Designing a nanobody against adenosylcobinamide kinase

How does a binder hold a surface where charged side chains, hydrophobic groups and loop backbone lie side by side? Polar groups give up water when buried and need new partners, while hydrophobic ones need a close fit. That was the problem posed by this site on adenosylcobinamide kinase from an Oscillospiraceae bacterium.

The target sequence: MIMVTGGAYEGKTDFVKSHFCCDIIDGRNCDFESVFTVECISNYHLLVKRLIENKQNVIEFTESLFRKNPDLIVIINEIGCGIVPLEKSDRIWREQVGKAGCMIAEKSDTVVRLICGIPTVIKGEL

The starting nanobody: EVQLVESGGGLVQAGGSLRLSCAASGSIADARFAGWYRQAPGKQRVVVASINSYGVISYSNSVKGRFTISRDNAKNTVYLQMNSLKPEDTAVYYCWLVDRNYRKYWGQGTQVTVSS

In silico complex, binder last:
């Protein structure tokens, strides 16, 4: 498993496309089951939001990735910098994204962080 | 470098069956993904079926229940059994594979034509 992380609009999807030449599904609108058979998912943090809205267990779903699709490339935004959101649902979402991101990073052989389009390998190698 | 060679395409009447084979020049046992795409005339290449490294299978909705993907690691071959064929299944069928290094490979394609 590979994790690609960074802030919004930091060039994560373009990096993955250029480096791996893979097809990418969008966590914003994909079927939940499609993540188990695809090469790459973008916007995993928005998939987490949709899992919460559909009363699915985010931690259990994320654990199933390690069993069912250990080769997945996960693109996920870094969320939770700055002021704590006023909405309880946004706080829950930020916490769940943080937990899922830590789990994915731990199970990934390689973790890449993008800052202003510049990739930094923070775990493993490319 | 892995080379992929498709075979088993051809002309078939609607309701008929075909079996596609994809022979790989090297071991497929460690492949991260293997499967089939198709490209209908004037359309983009789309996924038909795939198998991941854990043997989890996915089908597009248009082929579920009619097509069966399998692989034989001893023969380094991926199969697509196509049953109950429809004219809309007419396309060039491409084998594809992703190796351990996340390198993607394509076959040359095999034409499948389904007549009404």
């Amino acid at each position: 498993m590979i994790m690609v992380t960074g802030g919004a609009y930091e060039g994560k999807t373009d990096f993955v496309k250029s480096h791996f030449c893979c097809d990418i599904i969008d966590g914003r609108n994909c079927d939940f089951e499609s993540v188990f058979t695809v090469e790459c998912i973008s916007n995993y943090h928005l998939l987490v939001k949709r899992l919460i809205e559909n009363k699915q267990n985010v931690i259990e779903f994320t654990e199933s990735l390690f069993r069912k699709n250990p080769d997945l490339i996960v693109i996920i935004n870094e969320i939770g910098c700055g002021i704590v959101p006023l909405e309880k649902s946004d706080r829950i979402w930020r916490e769940q994204v943080g937990k899922a991101g830590c789990m994915i990073a731990e199970k990934s052989d390689t973790v890449v962080r993008l800052i202003c389009g510049i990739p930094t390998v923070i775990k493993g190698e490319l | 470098e892995v080379q992929l060679v498709e075979s088993g395409g051809g002309l078939v009447q609607a309701g008929g069956s075909l079996r596609l084979s994809c022979a790989a020049s090297g071991s497929i046992a460690d492949a991260r993904f293997a499967g089939w795409y198709r490209q209908a005339p004037g359309k983009q290449r789309v996924v038909v079926a795939s198998i991941n490294s854990y043997g989890v299978i996915s089908y597009s909705n248009s082929v579920k229940g009619r097509f069966t993907i399998s692989r034989d690691n001893a023969k380094n071959t991926v199969y697509l059994q196509m049953n109950s064929l429809k004219p809309e299944d007419t396309a060039v069928y491409y084998c594809w594979l992703v190796d351990r290094n996340y390198r993607k490979y394509w076959g040359q394609g095999t034409q499948v034509t389904v007549s009404s």

All structures and outcomes were computed, not measured experimentally. Numbering is sequential along each chain and follows no antibody scheme. Each design was made from the running best and compared with it.

1. Predicted affinity after Asn52Tyr, in CDR2, was reduced. A small amide became a bulky aromatic ring, but neither nanobody could be placed reliably on the target, so contacts could not explain the loss.

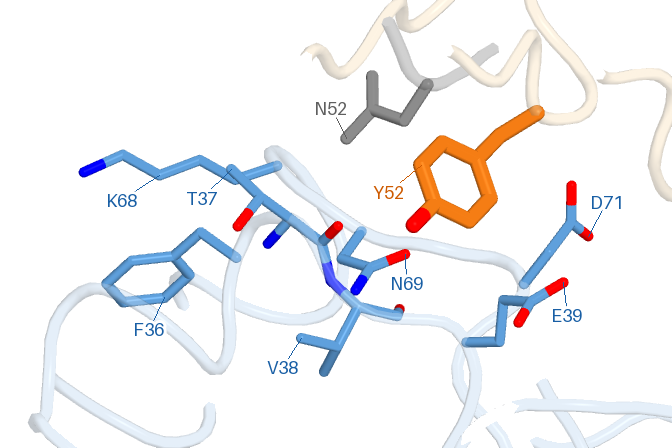
Binder mutation Asn52Tyr, with the old side chain gray, the new one orange, and target residues including Phe36, Lys68 and Asn69 blue. Each close-up shows one of several predicted models, with close polar atoms joined by dashes; the text follows the consensus of the predictions, so the two can differ.

2. The Phe33Tyr + Ser58Gly variant was expected to bind far more strongly than the running best. A well-defined complex appeared. In CDR1, Tyr33 hydrogen-bonded to target Asn69 and the backbone of Val38 and Leu72, and lay against Val38, Glu39, Asn69 and Asp71. Gly58, in CDR2, only grazed target Thr37. The added hydroxyl plausibly anchored the ring among polar groups, although neither mutation was tested alone. Both were carried forward.

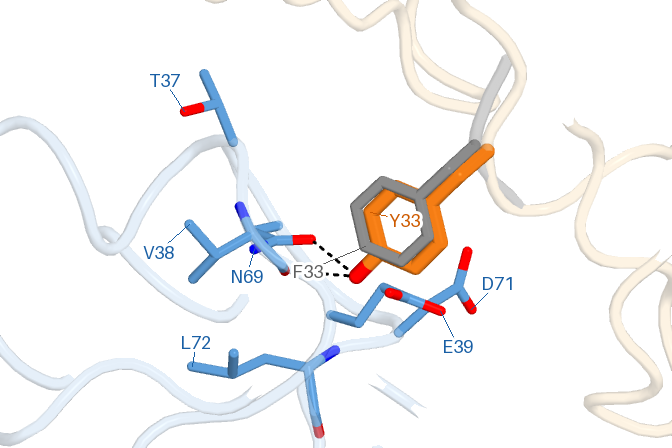
Phe33Tyr with target residues including Val38, Glu39, Asn69 and Leu72.

3. The Ser50Ile + Val98Thr variant gained a great deal of predicted affinity. In CDR2, Ser50 had hydrogen-bonded to the backbone of target Thr37, whereas isoleucine rested against Thr37 and Val38, whose methyl groups may suit a hydrophobic partner. Position 98, in CDR3, brushed target Glu39 before and after. Target Asp23 also gained a contact with binder Val47 and a salt bridge with binder Lys104. The credit could not be divided, and both mutations were kept.

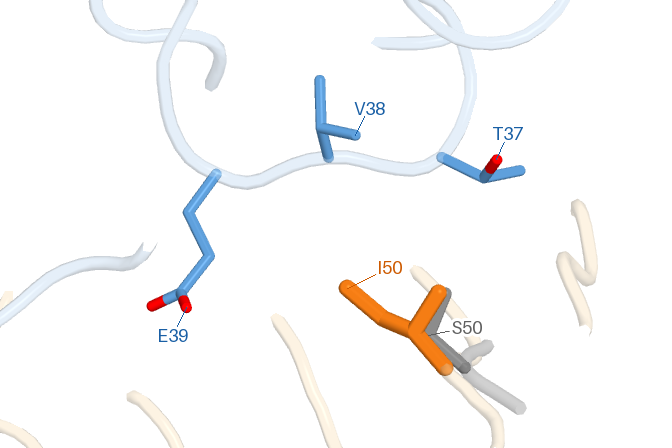
Ser50Ile with target Thr37, Val38 and Glu39.

4. Computed affinity following Arg32Gln turned out much lower. This CDR1 arginine had formed a salt bridge with target Asp71. Glutamine still touched the aspartate but was neutral, suggesting that charge mattered. Among other shifts, binder Asn52 lost its hydrogen bond to the backbone of target Phe36.

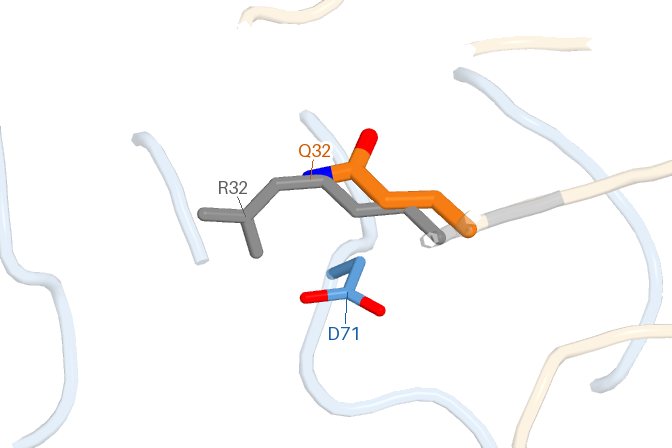
Arg32Gln with target Asp71.

5. Modelled affinity after Tyr33Ser + Trp96Tyr was sharply reduced, and no reliable complex remained. Serine was probably too short to reach the target backbone at Val38 and Leu72 as tyrosine had. However, replacing CDR3's Trp96, which had leaned on target Glu39, could also have contributed.

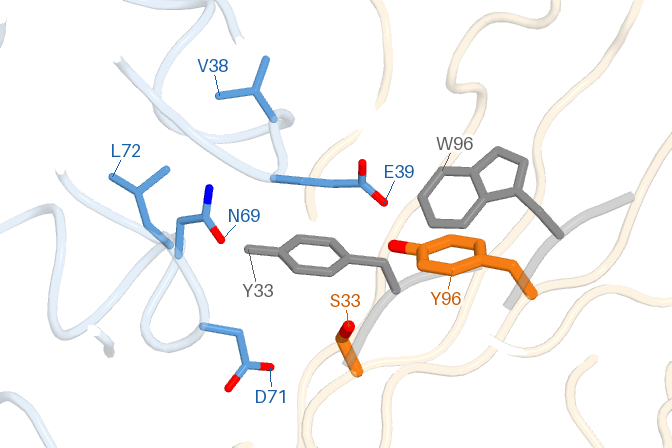
Tyr33Ser + Trp96Tyr with target Val38, Glu39, Asn69, Asp71 and Leu72.

6. The Ser53Thr + Tyr102Glu variant was predicted to bind far more weakly than the running best. Ser53, in CDR2, had hydrogen-bonded to target Asp71. Tyr102, in CDR3, had bonded to the backbone of target Met1 and Asp71 while covering Ile2, Phe20 and Ile73. A carboxylate would seem ill suited to a hydrophobic patch beside an aspartate, but with two mutations and no dependable placement, the cause stayed uncertain.

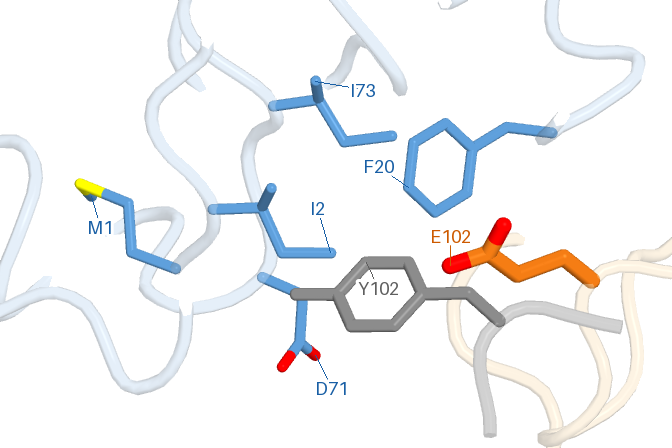
Tyr102Glu with target Met1, Ile2, Phe20, Asp71 and Ile73.

7. The Arg32His variant lost much of its predicted affinity. Histidine touched target Asp71 and hydrogen-bonded to it, but the salt bridge disappeared, as did the one between binder Lys104 and target Asp23. Histidine is mostly uncharged at neutral pH, so this result, like the glutamine one, pointed to a need for positive charge.

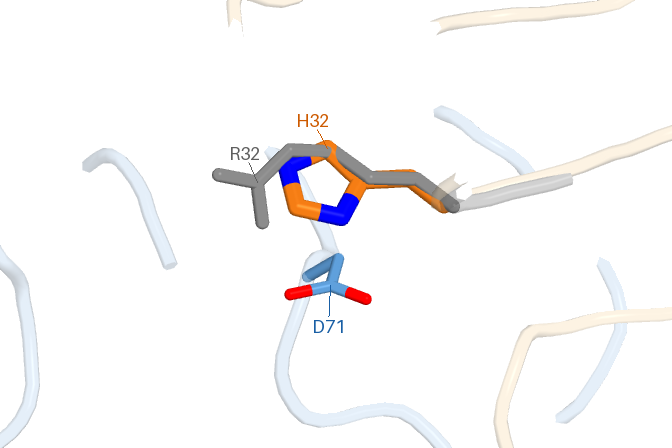
Arg32His with target Asp71.

8. Computed affinity following Asn52His came out far lower. Asn52 had hydrogen-bonded to the backbone of target Phe36 and Lys68, linking two stretches of the site. With histidine, the nanobody had no clear binding position. Perhaps the larger ring could not reproduce the amide's geometry.

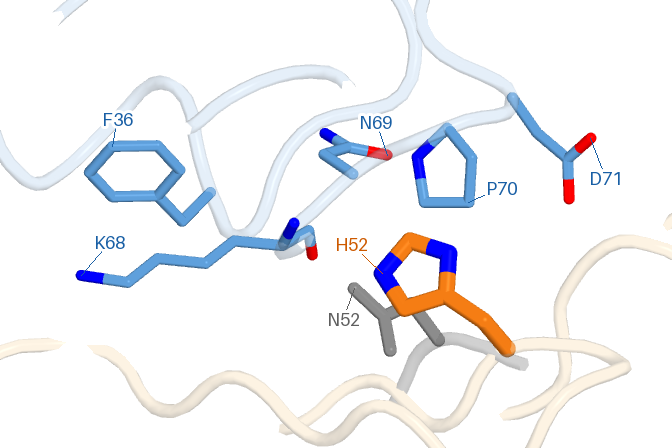
Asn52His with target residues including Phe36, Lys68 and Asn69.

9. Predicted affinity after Arg32His + Tyr102Pro was greatly reduced, and the model gave no trustworthy complex. Proline offered neither a tyrosine's reach toward target Ile2, Phe20 and Ile73 nor its hydroxyl. Still, Arg32His had been very damaging alone, so proline's share was unknown.

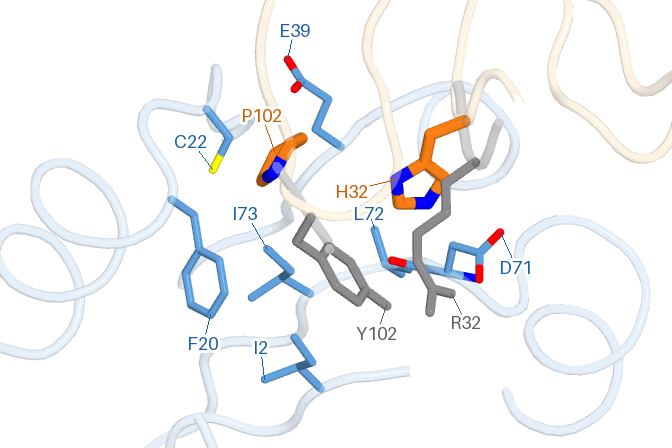
Arg32His + Tyr102Pro with target residues including Ile2, Phe20, Asp71 and Ile73.

10. The Tyr54Phe + Tyr102Arg variant was expected to show much weaker binding than the running best. In CDR2, Phe54 preserved the contact with target Pro70. Arg102 still lay across target Ile2, Phe20 and Ile73 and bonded to the Asp71 backbone, but lost the Met1 hydrogen bond and the packing against Asp71. Binder Val47 and Lys104 let go of target Asp23, with Lys104 gaining a bond to the backbone of target Cys21. Arginine seemed an incomplete substitute for tyrosine, though its effect was not isolated.

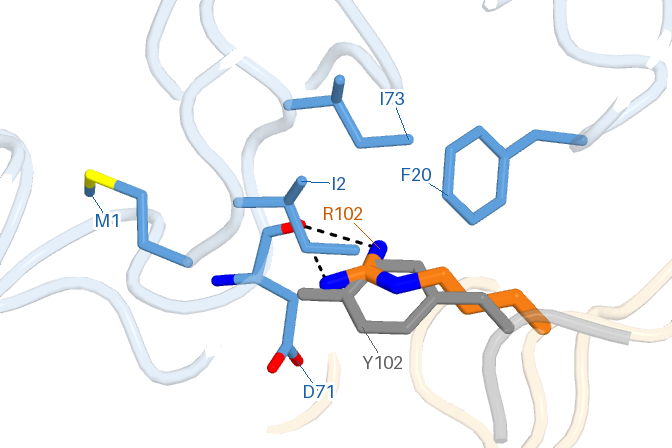
Tyr102Arg with target Met1, Ile2, Phe20, Asp71 and Ile73.

11. The Trp96Arg + Lys104Tyr variant lost predicted affinity heavily. Both new CDR3 residues found partners: Arg96 formed a salt bridge with target Glu39 and bonded to the Cys21 backbone, while Tyr104 met target Phe20, Cys21, Cys22 and Glu39. These apparently did not repay the loss of the tryptophan's packing and the lysine's salt bridges to target Asp23 and Glu39.

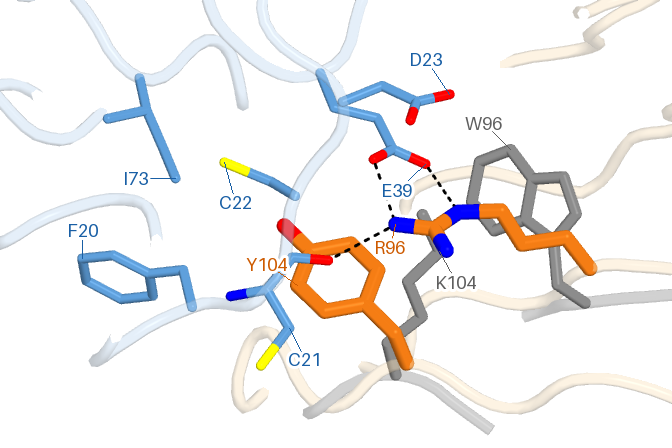
Trp96Arg + Lys104Tyr with target residues including Phe20, Cys21, Asp23 and Glu39.

12. Modelled affinity following Asn52Asp + Tyr102Lys turned out far lower, with no convincing placement on the target. Aspartate matches asparagine's size but lacks its hydrogen-bond donor, and lysine would bring charge to the hydrophobic patch that Tyr102 had covered. Either could have been responsible.

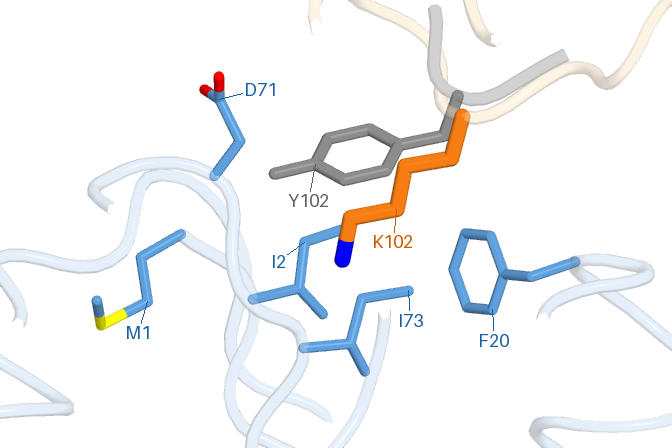
Tyr102Lys laid onto the earlier design's pose, with target Met1, Ile2, Phe20, Asp71 and Ile73.

13. Predicted affinity after Asn52Ala was strongly reduced. Alanine made no lasting target contact, and the bonds to the backbone of target Phe36 and Lys68 were gone. Since a smaller residue had now fared badly too, crowding alone seemed an unlikely explanation at this position. The amide itself probably mattered.

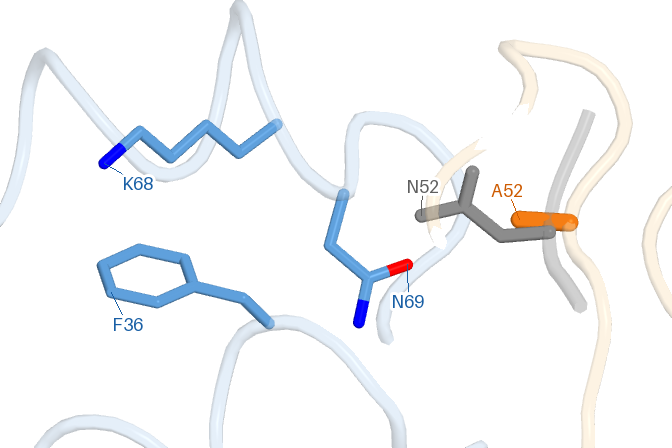
Asn52Ala with target Phe36, Lys68 and Asn69.

14. The Ile50Tyr variant was predicted to bind much more weakly than the running best, and its position on the target became uncertain. The space beside target Thr37 and Val38 had accepted serine and isoleucine, so tyrosine may simply have been too large.

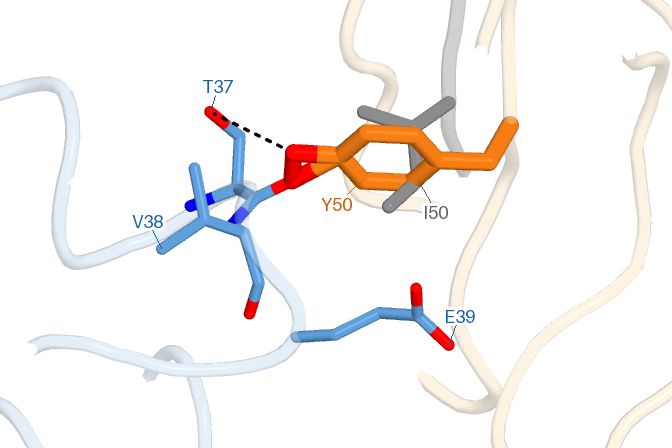
Ile50Tyr with target Thr37, Val38 and Glu39.

15. The Tyr54Ala variant gained predicted affinity. Tyrosine had rested on target Pro70, whereas alanine met target Lys68, as binder Val56 now did too. Removing the ring may have let CDR2 settle more comfortably. The gain came although binder Val47 and Lys104 lost contact with target Asp23, suggesting that those contacts were dispensable. The mutation was kept.

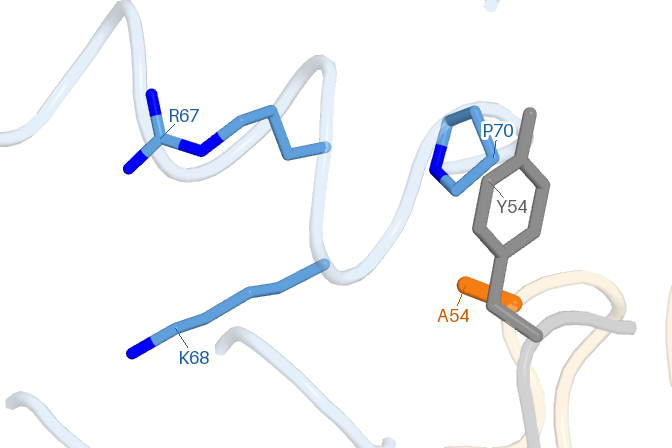
Tyr54Ala with target Arg67, Lys68 and Pro70.

16. Computed affinity following Val56Asn turned out about unchanged. This CDR2 position exchanged packing against target Thr37 and Lys68 for a hydrogen bond to the Lys68 backbone. Binder Lys104 regained its salt bridge to target Asp23, while binder Tyr102 lost its bond to target Met1. These changes apparently balanced, and valine stayed.

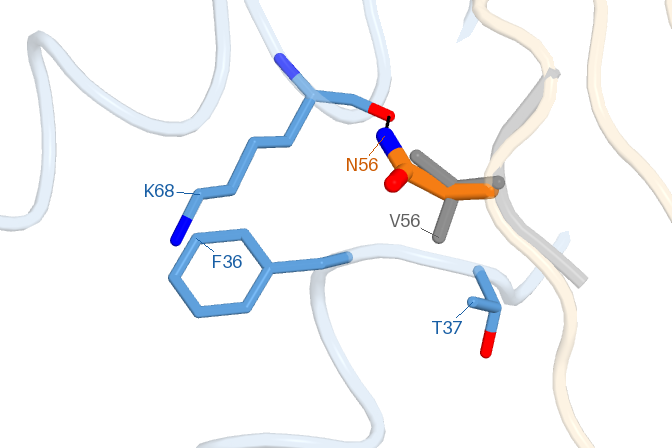
Val56Asn with target Phe36, Thr37 and Lys68.

The best overall was design 15, carrying Phe33Tyr + Ser50Ile + Tyr54Ala + Ser58Gly + Val98Thr. It had a confidently modelled interface and was predicted to bind far better than the starting nanobody.

Its sequence: EVQLVESGGGLVQAGGSLRLSCAASGSIADARYAGWYRQAPGKQRVVVAIINSAGVIGYSNSVKGRFTISRDNAKNTVYLQMNSLKPEDTAVYYCWLTDRNYRKYWGQGTQVTVSS

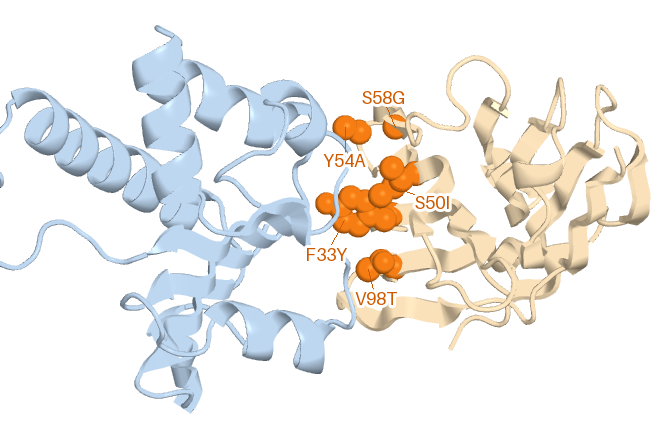
The whole final complex, with the target pale blue, the binder pale orange and the side chains that differ from the start as orange spheres.

So what did this target want? The predictions favored side chains that hydrogen-bonded to its backbone. On the binder, that meant a tyrosine at 33 reaching target Val38 and Leu72, an asparagine at 52 linking target Phe36 and Lys68, and a tyrosine at 102 that also covered the patch of target Ile2, Phe20 and Ile73. The case for both tyrosines rested on paired mutations. The predictions also favored a positive arginine at 32 facing target Asp71, the pair of Trp96 and Lys104 at target Glu39, a small residue at 54, and probably a medium-sized hydrophobic one at 50. Position 56 accepted either valine or asparagine.

They argued against neutralizing position 32, replacing the amide at 52, putting a large ring at 50, or giving up either anchoring tyrosine, even for a residue that kept some of its contacts.